# Side-chain swaps in a minibinder against a DUF542 domain-containing protein

The target is a DUF542 domain-containing protein from Bacteroidota.

Target sequence: MEATLNNILNVTLLEPKLKHPTIFNRFDQLHEGESLIIHNDHDPKPLYYQLLGQKGNIFTWEYLEEGPQWWKVKIRKRMAGEIEETLGELAAKDLRKAEIFKKYNLDFSCEGKKTLKEACFEKGLDVTKVEQELQQTDKQPASRP

Starting binder: PSEIELEFAIVSEITEKIFNKLKKEGLLEDLNMSDKILKPLIRYTANQGRENSEELKKLSIDEQADILFEKFKKDYLG

Backbone model:
């Protein structure tokens, strides 16, 4: 039998004390490129941060459905060679991004080898919010109205 | 100090208070994670709570810590 790359886990069917062990065991069983889909009756954002902190930046997180009744999130283990840019690399390419890092007290010199997600986790910052600010610099035209 | 430095200091104080509440209630063993992982998770809860509620920010630091402690328990201990 071919291994299923998408596997659904409805966490509302688990007793609270079993949710974390079950999810983390299933995550550990994923091979590179394989996915686990979480179904929950509320936003599982705390799980994202737990995975990031305990496992590192080795997975992707994609909302397939964002409520109001059901949240569905696809968690995929990254492929070898999926490399995210470091703080140092981002700051070197765009001084406006370096200013955003300063705003958030993210050290792109001494801690410049860390990815954005790793650095944000250590500071307890909202990764999505910081990523959105960085993406806005990519829209900045050279001219001013 | 900058606005970001002041916010960081406030959130750091709340994080320490929540960590101490977890310790006093004997919940650290239930979380089964090192301080290197746990403290950032607590900080995230405090950051999000303060960012999402101006009413929370009007309370004393101790009151904020009490409310955010209950939120942390719900999010991570079920």

All structures and outcomes here are computed predictions, and none has been checked in the lab.

## Round 1: Asp41, Asn44, Arg51

The binder takes aspartate in place of Leu41, asparagine in place of Tyr44 and arginine in place of Glu51. It ranks far lower than the starting design, which remains the reference, the best design so far and the base for new swaps.

All three sit on binder helix 3. Leu41 lies against target Tyr49, Gln50 and Phe121, Tyr44 covers target Tyr49 and the Gly124 to Asp126 loop, and Glu51 forms a salt bridge with target Lys129. The variant has no reliable placement, plausibly because it gives up nonpolar surface and brings a positive charge toward the lysine.

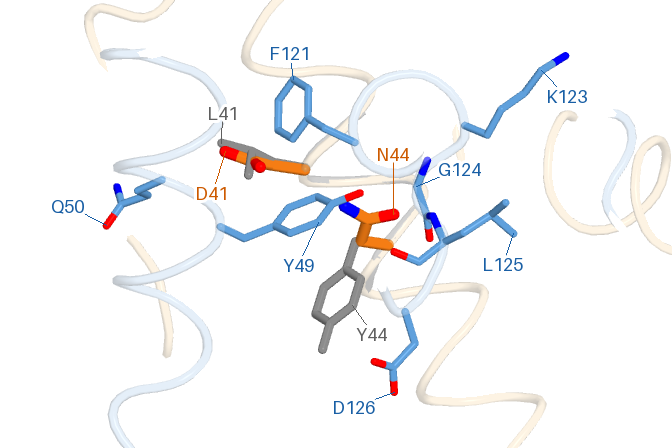
Asp41 and Asn44 overlaid on the earlier pose near target Tyr49 and Phe121, with old side chains gray, new ones orange and target residues blue. These views use one predicted model apiece and draw its polar contacts as dashes; the text counts only contacts that most of the models share.

## Round 2: His44, Trp78

With histidine in place of Tyr44 and tryptophan in place of Gly78, the design comes out ahead in the prediction and becomes the reference.

The smaller His44 ring loses target Leu125 and Asp126 but keeps Tyr49 and Gly124, adding a hydrogen bond to Tyr49. At the binder's tail, Gly78 only grazes target Pro16, whereas Trp78 lies against Val11, Lys19, His20 and Ile23. Either swap could supply the gain.

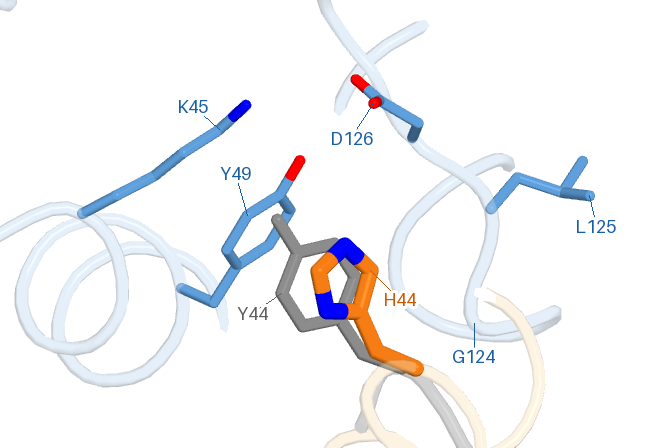
Histidine in place of Tyr44, beside target Tyr49 and Gly124.

## Round 3: Asn43, Ser44, Trp51

Asparagine in place of Arg43, serine in place of His44 and tryptophan in place of Glu51 have a strongly negative predicted effect.

In the reference, Arg43 rests on target Lys123 and Gly124. The variant cannot be docked with confidence. Shortening two side chains that meet this loop while removing the salt bridge probably leaves helix 3 too little support.

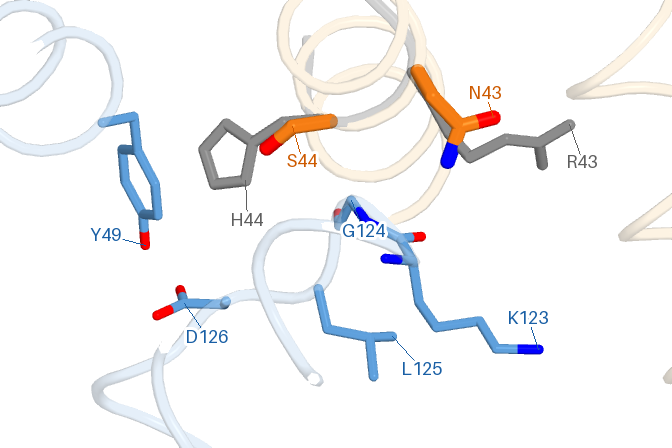
Ser44 and Asn43 overlaid on the earlier pose, near target Tyr49, Lys123 and Gly124.

## Round 4: Gln43, Ile51

Glutamine in place of Arg43 and isoleucine in place of Glu51 leave the design far behind the reference.

Gln43 still touches target Gly124 and hydrogen-bonds to the Lys123 backbone. Ile51 meets target Asp126 but cannot pair with Lys129, and binder His44 slips off Gly124. Trading a charge pair for hydrocarbon beside an acid looks costly, though it is not tested alone.

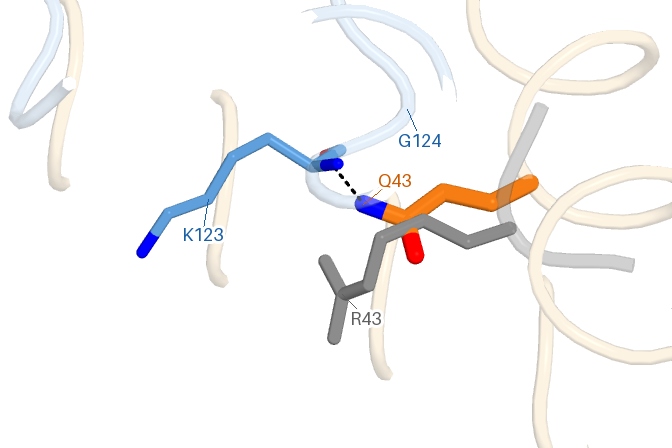
Glutamine in place of Arg43, with target Lys123 and Gly124.

## Round 5: Phe41, Asn51

A variant with phenylalanine in place of Leu41 and asparagine in place of Glu51 ranks much worse.

Its position on the target is uncertain. A rigid ring may not fit where leucine meets target Tyr49 and Phe121, and neutral asparagine cannot balance the charge on Lys129.

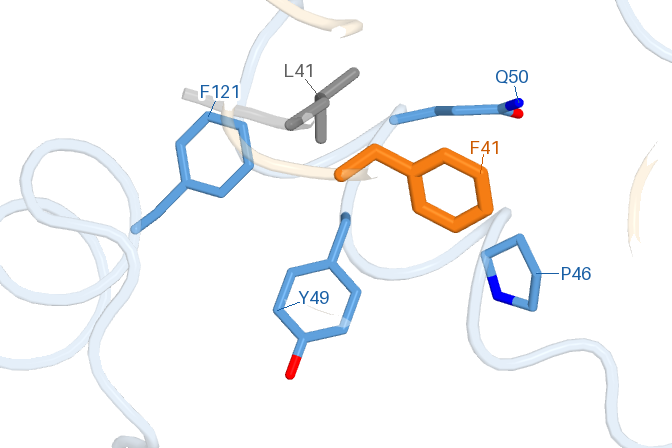
Phenylalanine in place of Leu41, near target Tyr49, Gln50 and Phe121.

## Round 6: Gln47, Ile51, Leu76

Next come glutamine in place of Asn47, isoleucine in place of Glu51 and leucine in place of Tyr76. The predicted effect is large and negative.

Asn47 normally hydrogen-bonds to the backbone of target Gly124, while Tyr76, on helix 5, covers target Pro46 and Gln50. No dependable complex emerges. A longer amide might misalign the hydrogen bond, but the missing ring and salt bridge are also suspects.

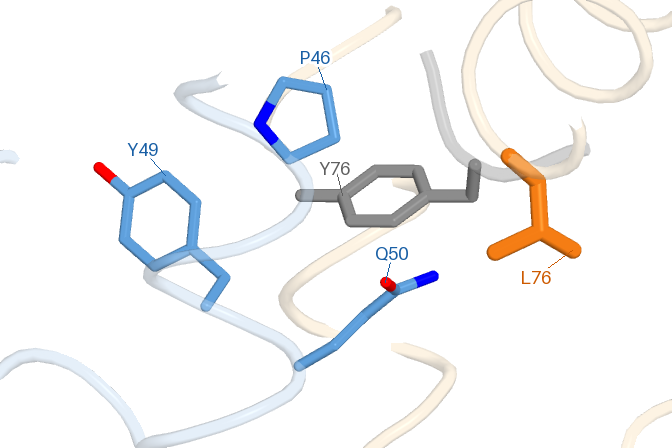
Leucine in place of Tyr76, by target Pro46 and Gln50.

## Round 7: Thr37, Ala41

Threonine in place of Ile37, together with alanine in place of Leu41, ranks far lower than the reference.

Ile37, on helix 3, sits against target Gly53 and Gln54, whereas Thr37 meets Tyr49 and Gly53. Ala41 reaches only target Tyr49, and binder His44 loses its hydrogen bond. A new contact between binder Phe8 and target Lys123 apparently cannot make up for the thinner packing.

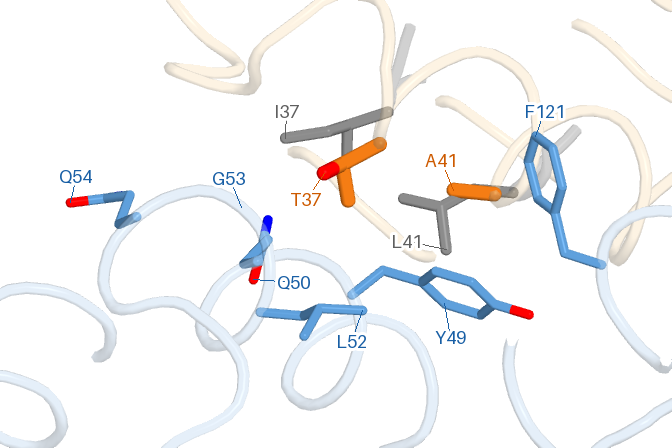
The Thr37 and Ala41 swaps, with target Tyr49, Gly53, Gln54 and Phe121.

## Round 8: Ile44, Phe76

With isoleucine in place of His44 and phenylalanine in place of Tyr76, the ranking is about level, and the reference stays.

Ile44 cannot hydrogen-bond to target Tyr49 as histidine does, but it touches Tyr49, Gly124 and now Phe121. Binder Pro40 loses target Glu122. Phe76 keeps target Pro46 and Gln50, suggesting that these contacts depend on the ring more than the hydroxyl.

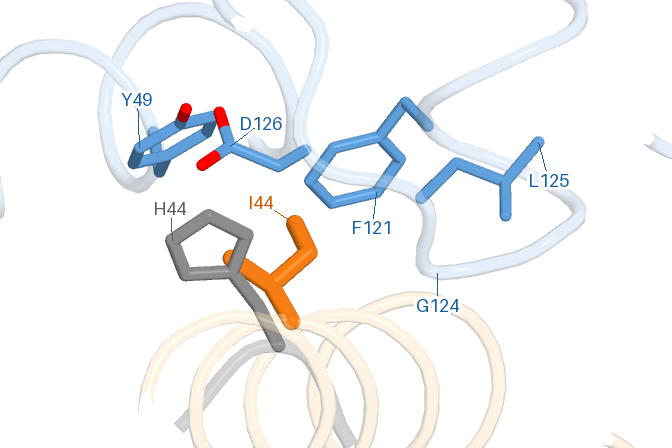
Isoleucine in place of His44, among target Tyr49, Phe121 and Gly124.

## Round 9: Phe41, Pro44

Phenylalanine in place of Leu41 and proline in place of His44 put the design far behind in the prediction.

There is no trustworthy pose to inspect. Proline lacks the backbone NH that a helix uses, so it may distort helix 3, adding to any crowding from Phe41.

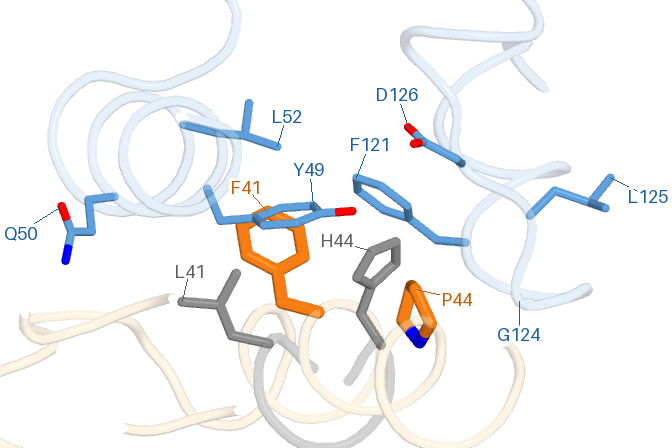
The Phe41 and Pro44 swaps, near target Tyr49, Phe121 and Gly124.

## Round 10: His41, Phe76

Given histidine in place of Leu41 and phenylalanine in place of Tyr76, the binder ranks much lower.

It again finds no convincing placement. Since Phe76 is tolerated in round 8, His41 is the likelier cause, putting a polar ring where leucine meets two target aromatics.

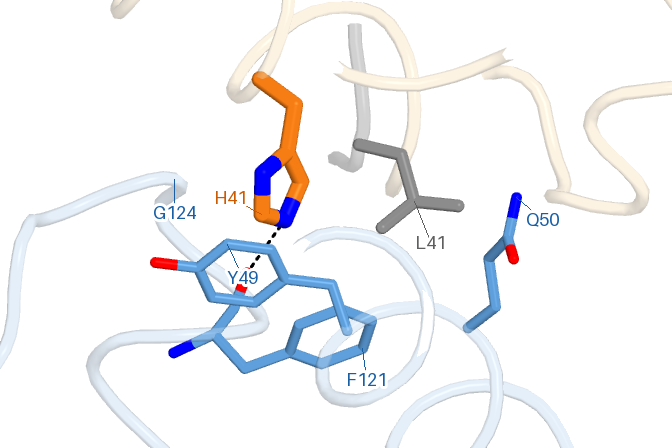
Histidine in place of Leu41, beside target Tyr49 and Phe121.

## Round 11: Phe4, Tyr44

Phenylalanine in place of Ile4 and tyrosine in place of His44 have a positive predicted effect, and both enter the reference.

On helix 1, Ile4 only brushes target Lys103, while the larger Phe4 reaches Tyr104 and Asn105. Tyr44 gives up histidine's hydrogen bond but recovers target Leu125 and Asp126. Both rings broaden the interface, so the credit cannot be divided.

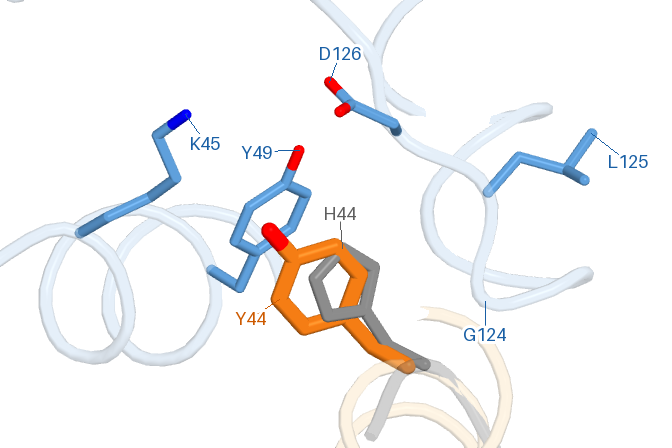
Tyrosine in place of His44, with target Tyr49, Gly124, Leu125 and Asp126.

## Round 12: Asn7, Ala38, Asp51

The swaps are asparagine in place of Glu7, alanine in place of Leu38 and aspartate in place of Glu51, and the result ranks far worse.

Asp51 keeps the salt bridge. Positions 7 (helix 1) and 38 (helix 3) have no lasting target contact before or after, yet binder Phe4, Tyr44 and Trp78 lose target Asn105, Leu125 and Ile23, respectively. A disturbance within the binder's own fold is one possible reason.

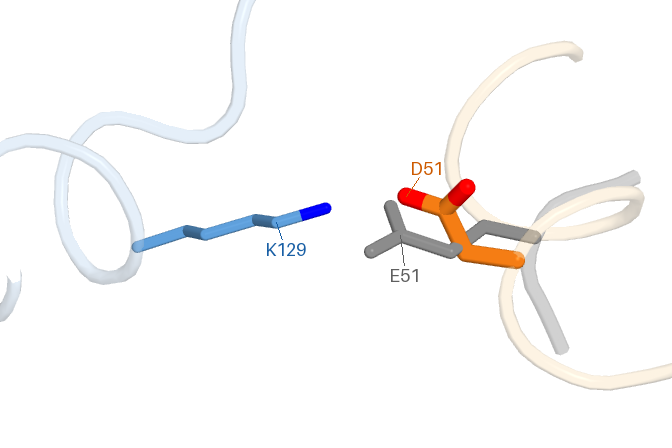
Aspartate in place of Glu51, opposite target Lys129.

## Round 13: Ala15, Asp51

Alanine in place of Thr15 and aspartate in place of Glu51 leave the ranking essentially unchanged, and neither is kept.

Position 15, on helix 1, makes no steady target contact either way. Asp51 pairs with target Lys129, while binder Tyr44 loses Leu125. The shorter acid seems acceptable, which points to Asn7 or Ala38 as the trouble in round 12.

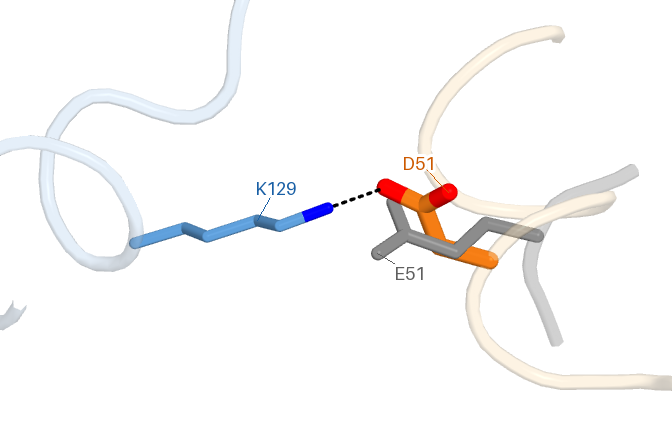
The Asp51 swap and target Lys129.

## Round 14: Gly4, Ser41

With glycine in place of Phe4 and serine in place of Leu41, the design comes out far behind.

Its docking is unresolved. Glycine removes the ring that meets target Tyr104 and may loosen helix 1, while small, polar serine is unlikely to reproduce leucine's packing.

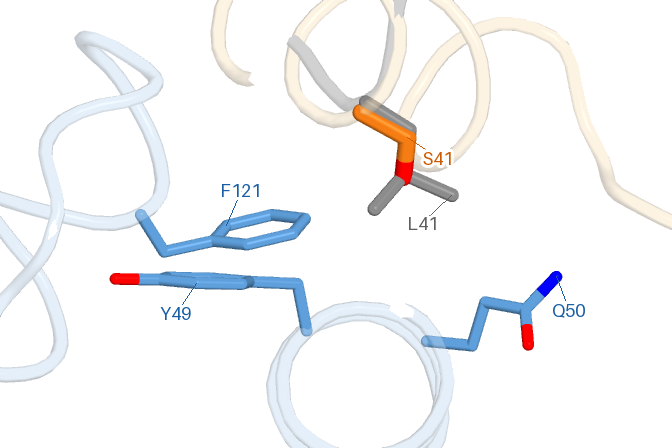
Serine in place of Leu41, near target Tyr49, Gln50 and Phe121.

## Round 15: Gly48, Ala51

Glycine in place of Gln48 and alanine in place of Glu51 give a sharply negative predicted effect.

Gln48 only skims target Asp126, and Gly48 holds no steady contact. Ala51 scarcely reaches target Lys129 and has no charge to offer. The lost salt bridge and a more flexible helix 3 could both contribute.

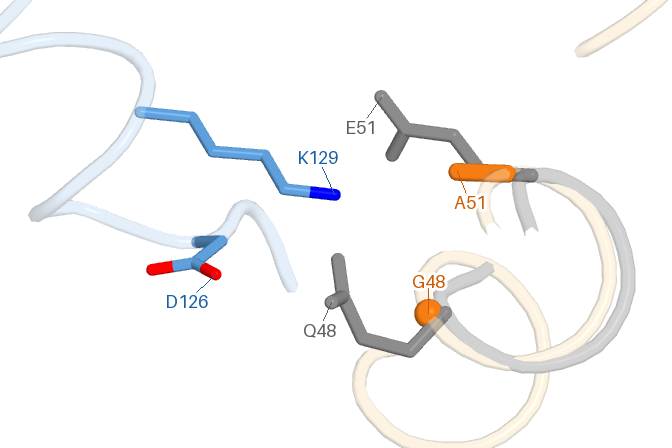
The Ala51 and Gly48 swaps, with target Asp126 and Lys129.

## Round 16: Asp48, Tyr78

A design with aspartate in place of Gln48 and tyrosine in place of Trp78 ranks far below the reference.

Tyr78 leaves the patch that tryptophan covers and merely grazes target Pro16. Asp48 makes no stable contact and might be repelled by target Asp126. The contacts do not settle which matters more.

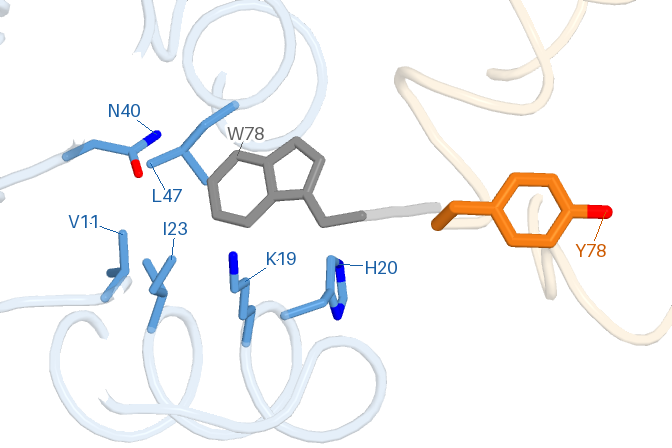
Tyrosine in place of Trp78, with target Val11, Lys19, His20 and Ile23.

## Round 17: Tyr4, Val40, Arg75

Tyrosine in place of Phe4, valine in place of Pro40 and arginine in place of Asp75 together rank much worse.

In the reference, Pro40 on helix 3 nestles against target Phe121 and Glu122, and Asp75 on helix 5 touches target Pro46. Without a credible pose, the added hydroxyl, altered shape and reversed charge all remain possible causes.

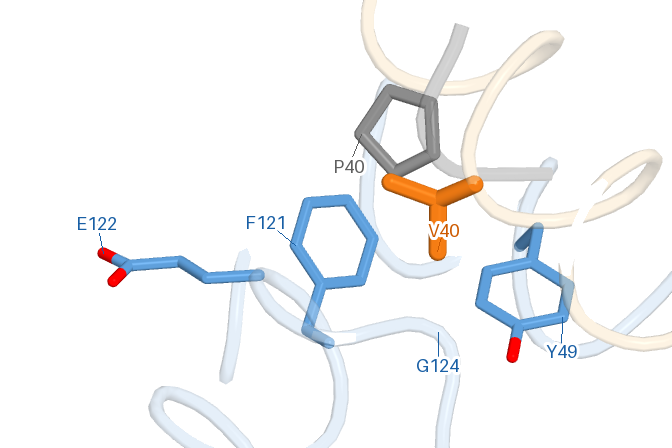
Valine in place of Pro40, beside target Phe121 and Glu122.

## Round 18: Gln8, Asp51, Gly78

With glutamine in place of Phe8, aspartate in place of Glu51 and glycine in place of Trp78, the design ranks higher and becomes the reference.

Position 8, on helix 1, has no steady target contact in either form, and Asp51 retains the salt bridge. Gly78 gives up the tryptophan's patch, and binder Tyr44 loses target Leu125. New hydrogen bonds join binder Glu5 to target Asn105, binder Arg43 to the target Lys123 backbone, and the backbones of binder Tyr44 and target Gly124.

The binder may be settling differently, though no single swap can be credited. Trp78's packing appears dispensable, so its loss alone is a weak explanation for round 16.

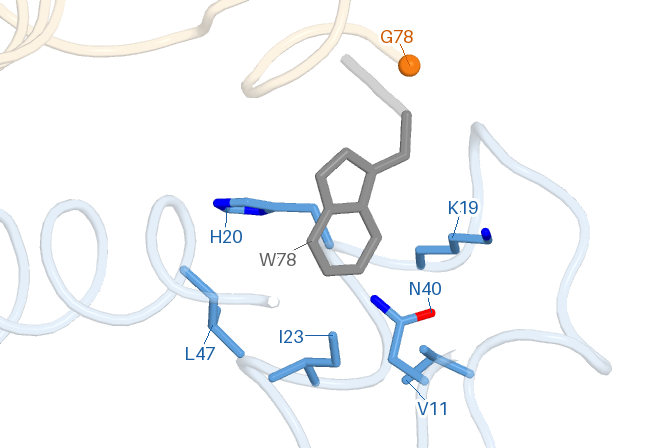
Glycine in place of Trp78, with target Val11, Lys19, His20 and Ile23.

## What the predictions favor

The round 18 design is the best overall and ranks far better than the start, from which it differs by Phe4, Gln8 and Asp51.

Final binder: PSEFELEQAIVSEITEKIFNKLKKEGLLEDLNMSDKILKPLIRYTANQGRDNSEELKKLSIDEQADILFEKFKKDYLG

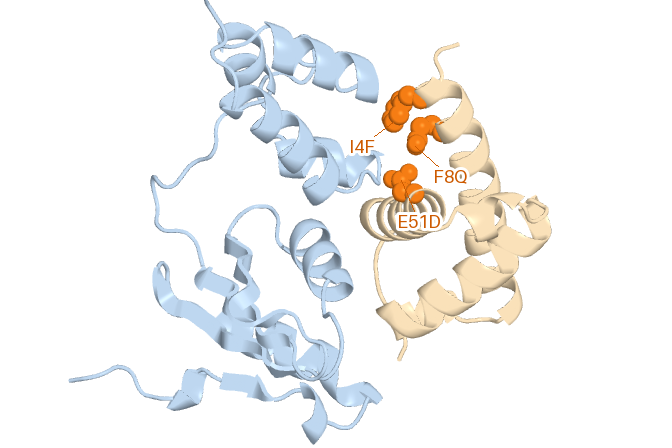
The final complex, with the target pale blue, the binder pale orange and side chains that differ from the start as orange spheres.

The predictions favor an interface built on binder helix 3. Ile37, Pro40 and Leu41 supply nonpolar packing against the target helices bearing Tyr49, Gly53 and Phe121. Position 44 suits a substantial side chain spanning target Tyr49 and Gly124: tyrosine in the final design, with histidine and isoleucine also tolerated. Arg43 and Asn47 hydrogen-bond to the target backbone at Lys123 and Gly124, and position 51 favors either acid opposite target Lys129.

Around that core, binder Phe4 lies against target Lys103, Tyr104, Asn105 and Leu125, and Glu5 hydrogen-bonds to Asn105. Binder Asp75 and an aromatic ring at 76 cover target Pro46.

The main things to avoid are replacing Leu41, removing the negative charge at 51, and putting a small polar residue or proline at 44. Every such variant ranks far lower, although each carries other swaps too. Changes at binder positions 7, 38 and 48 also call for caution, since residues with little or no target contact may still support predicted binding.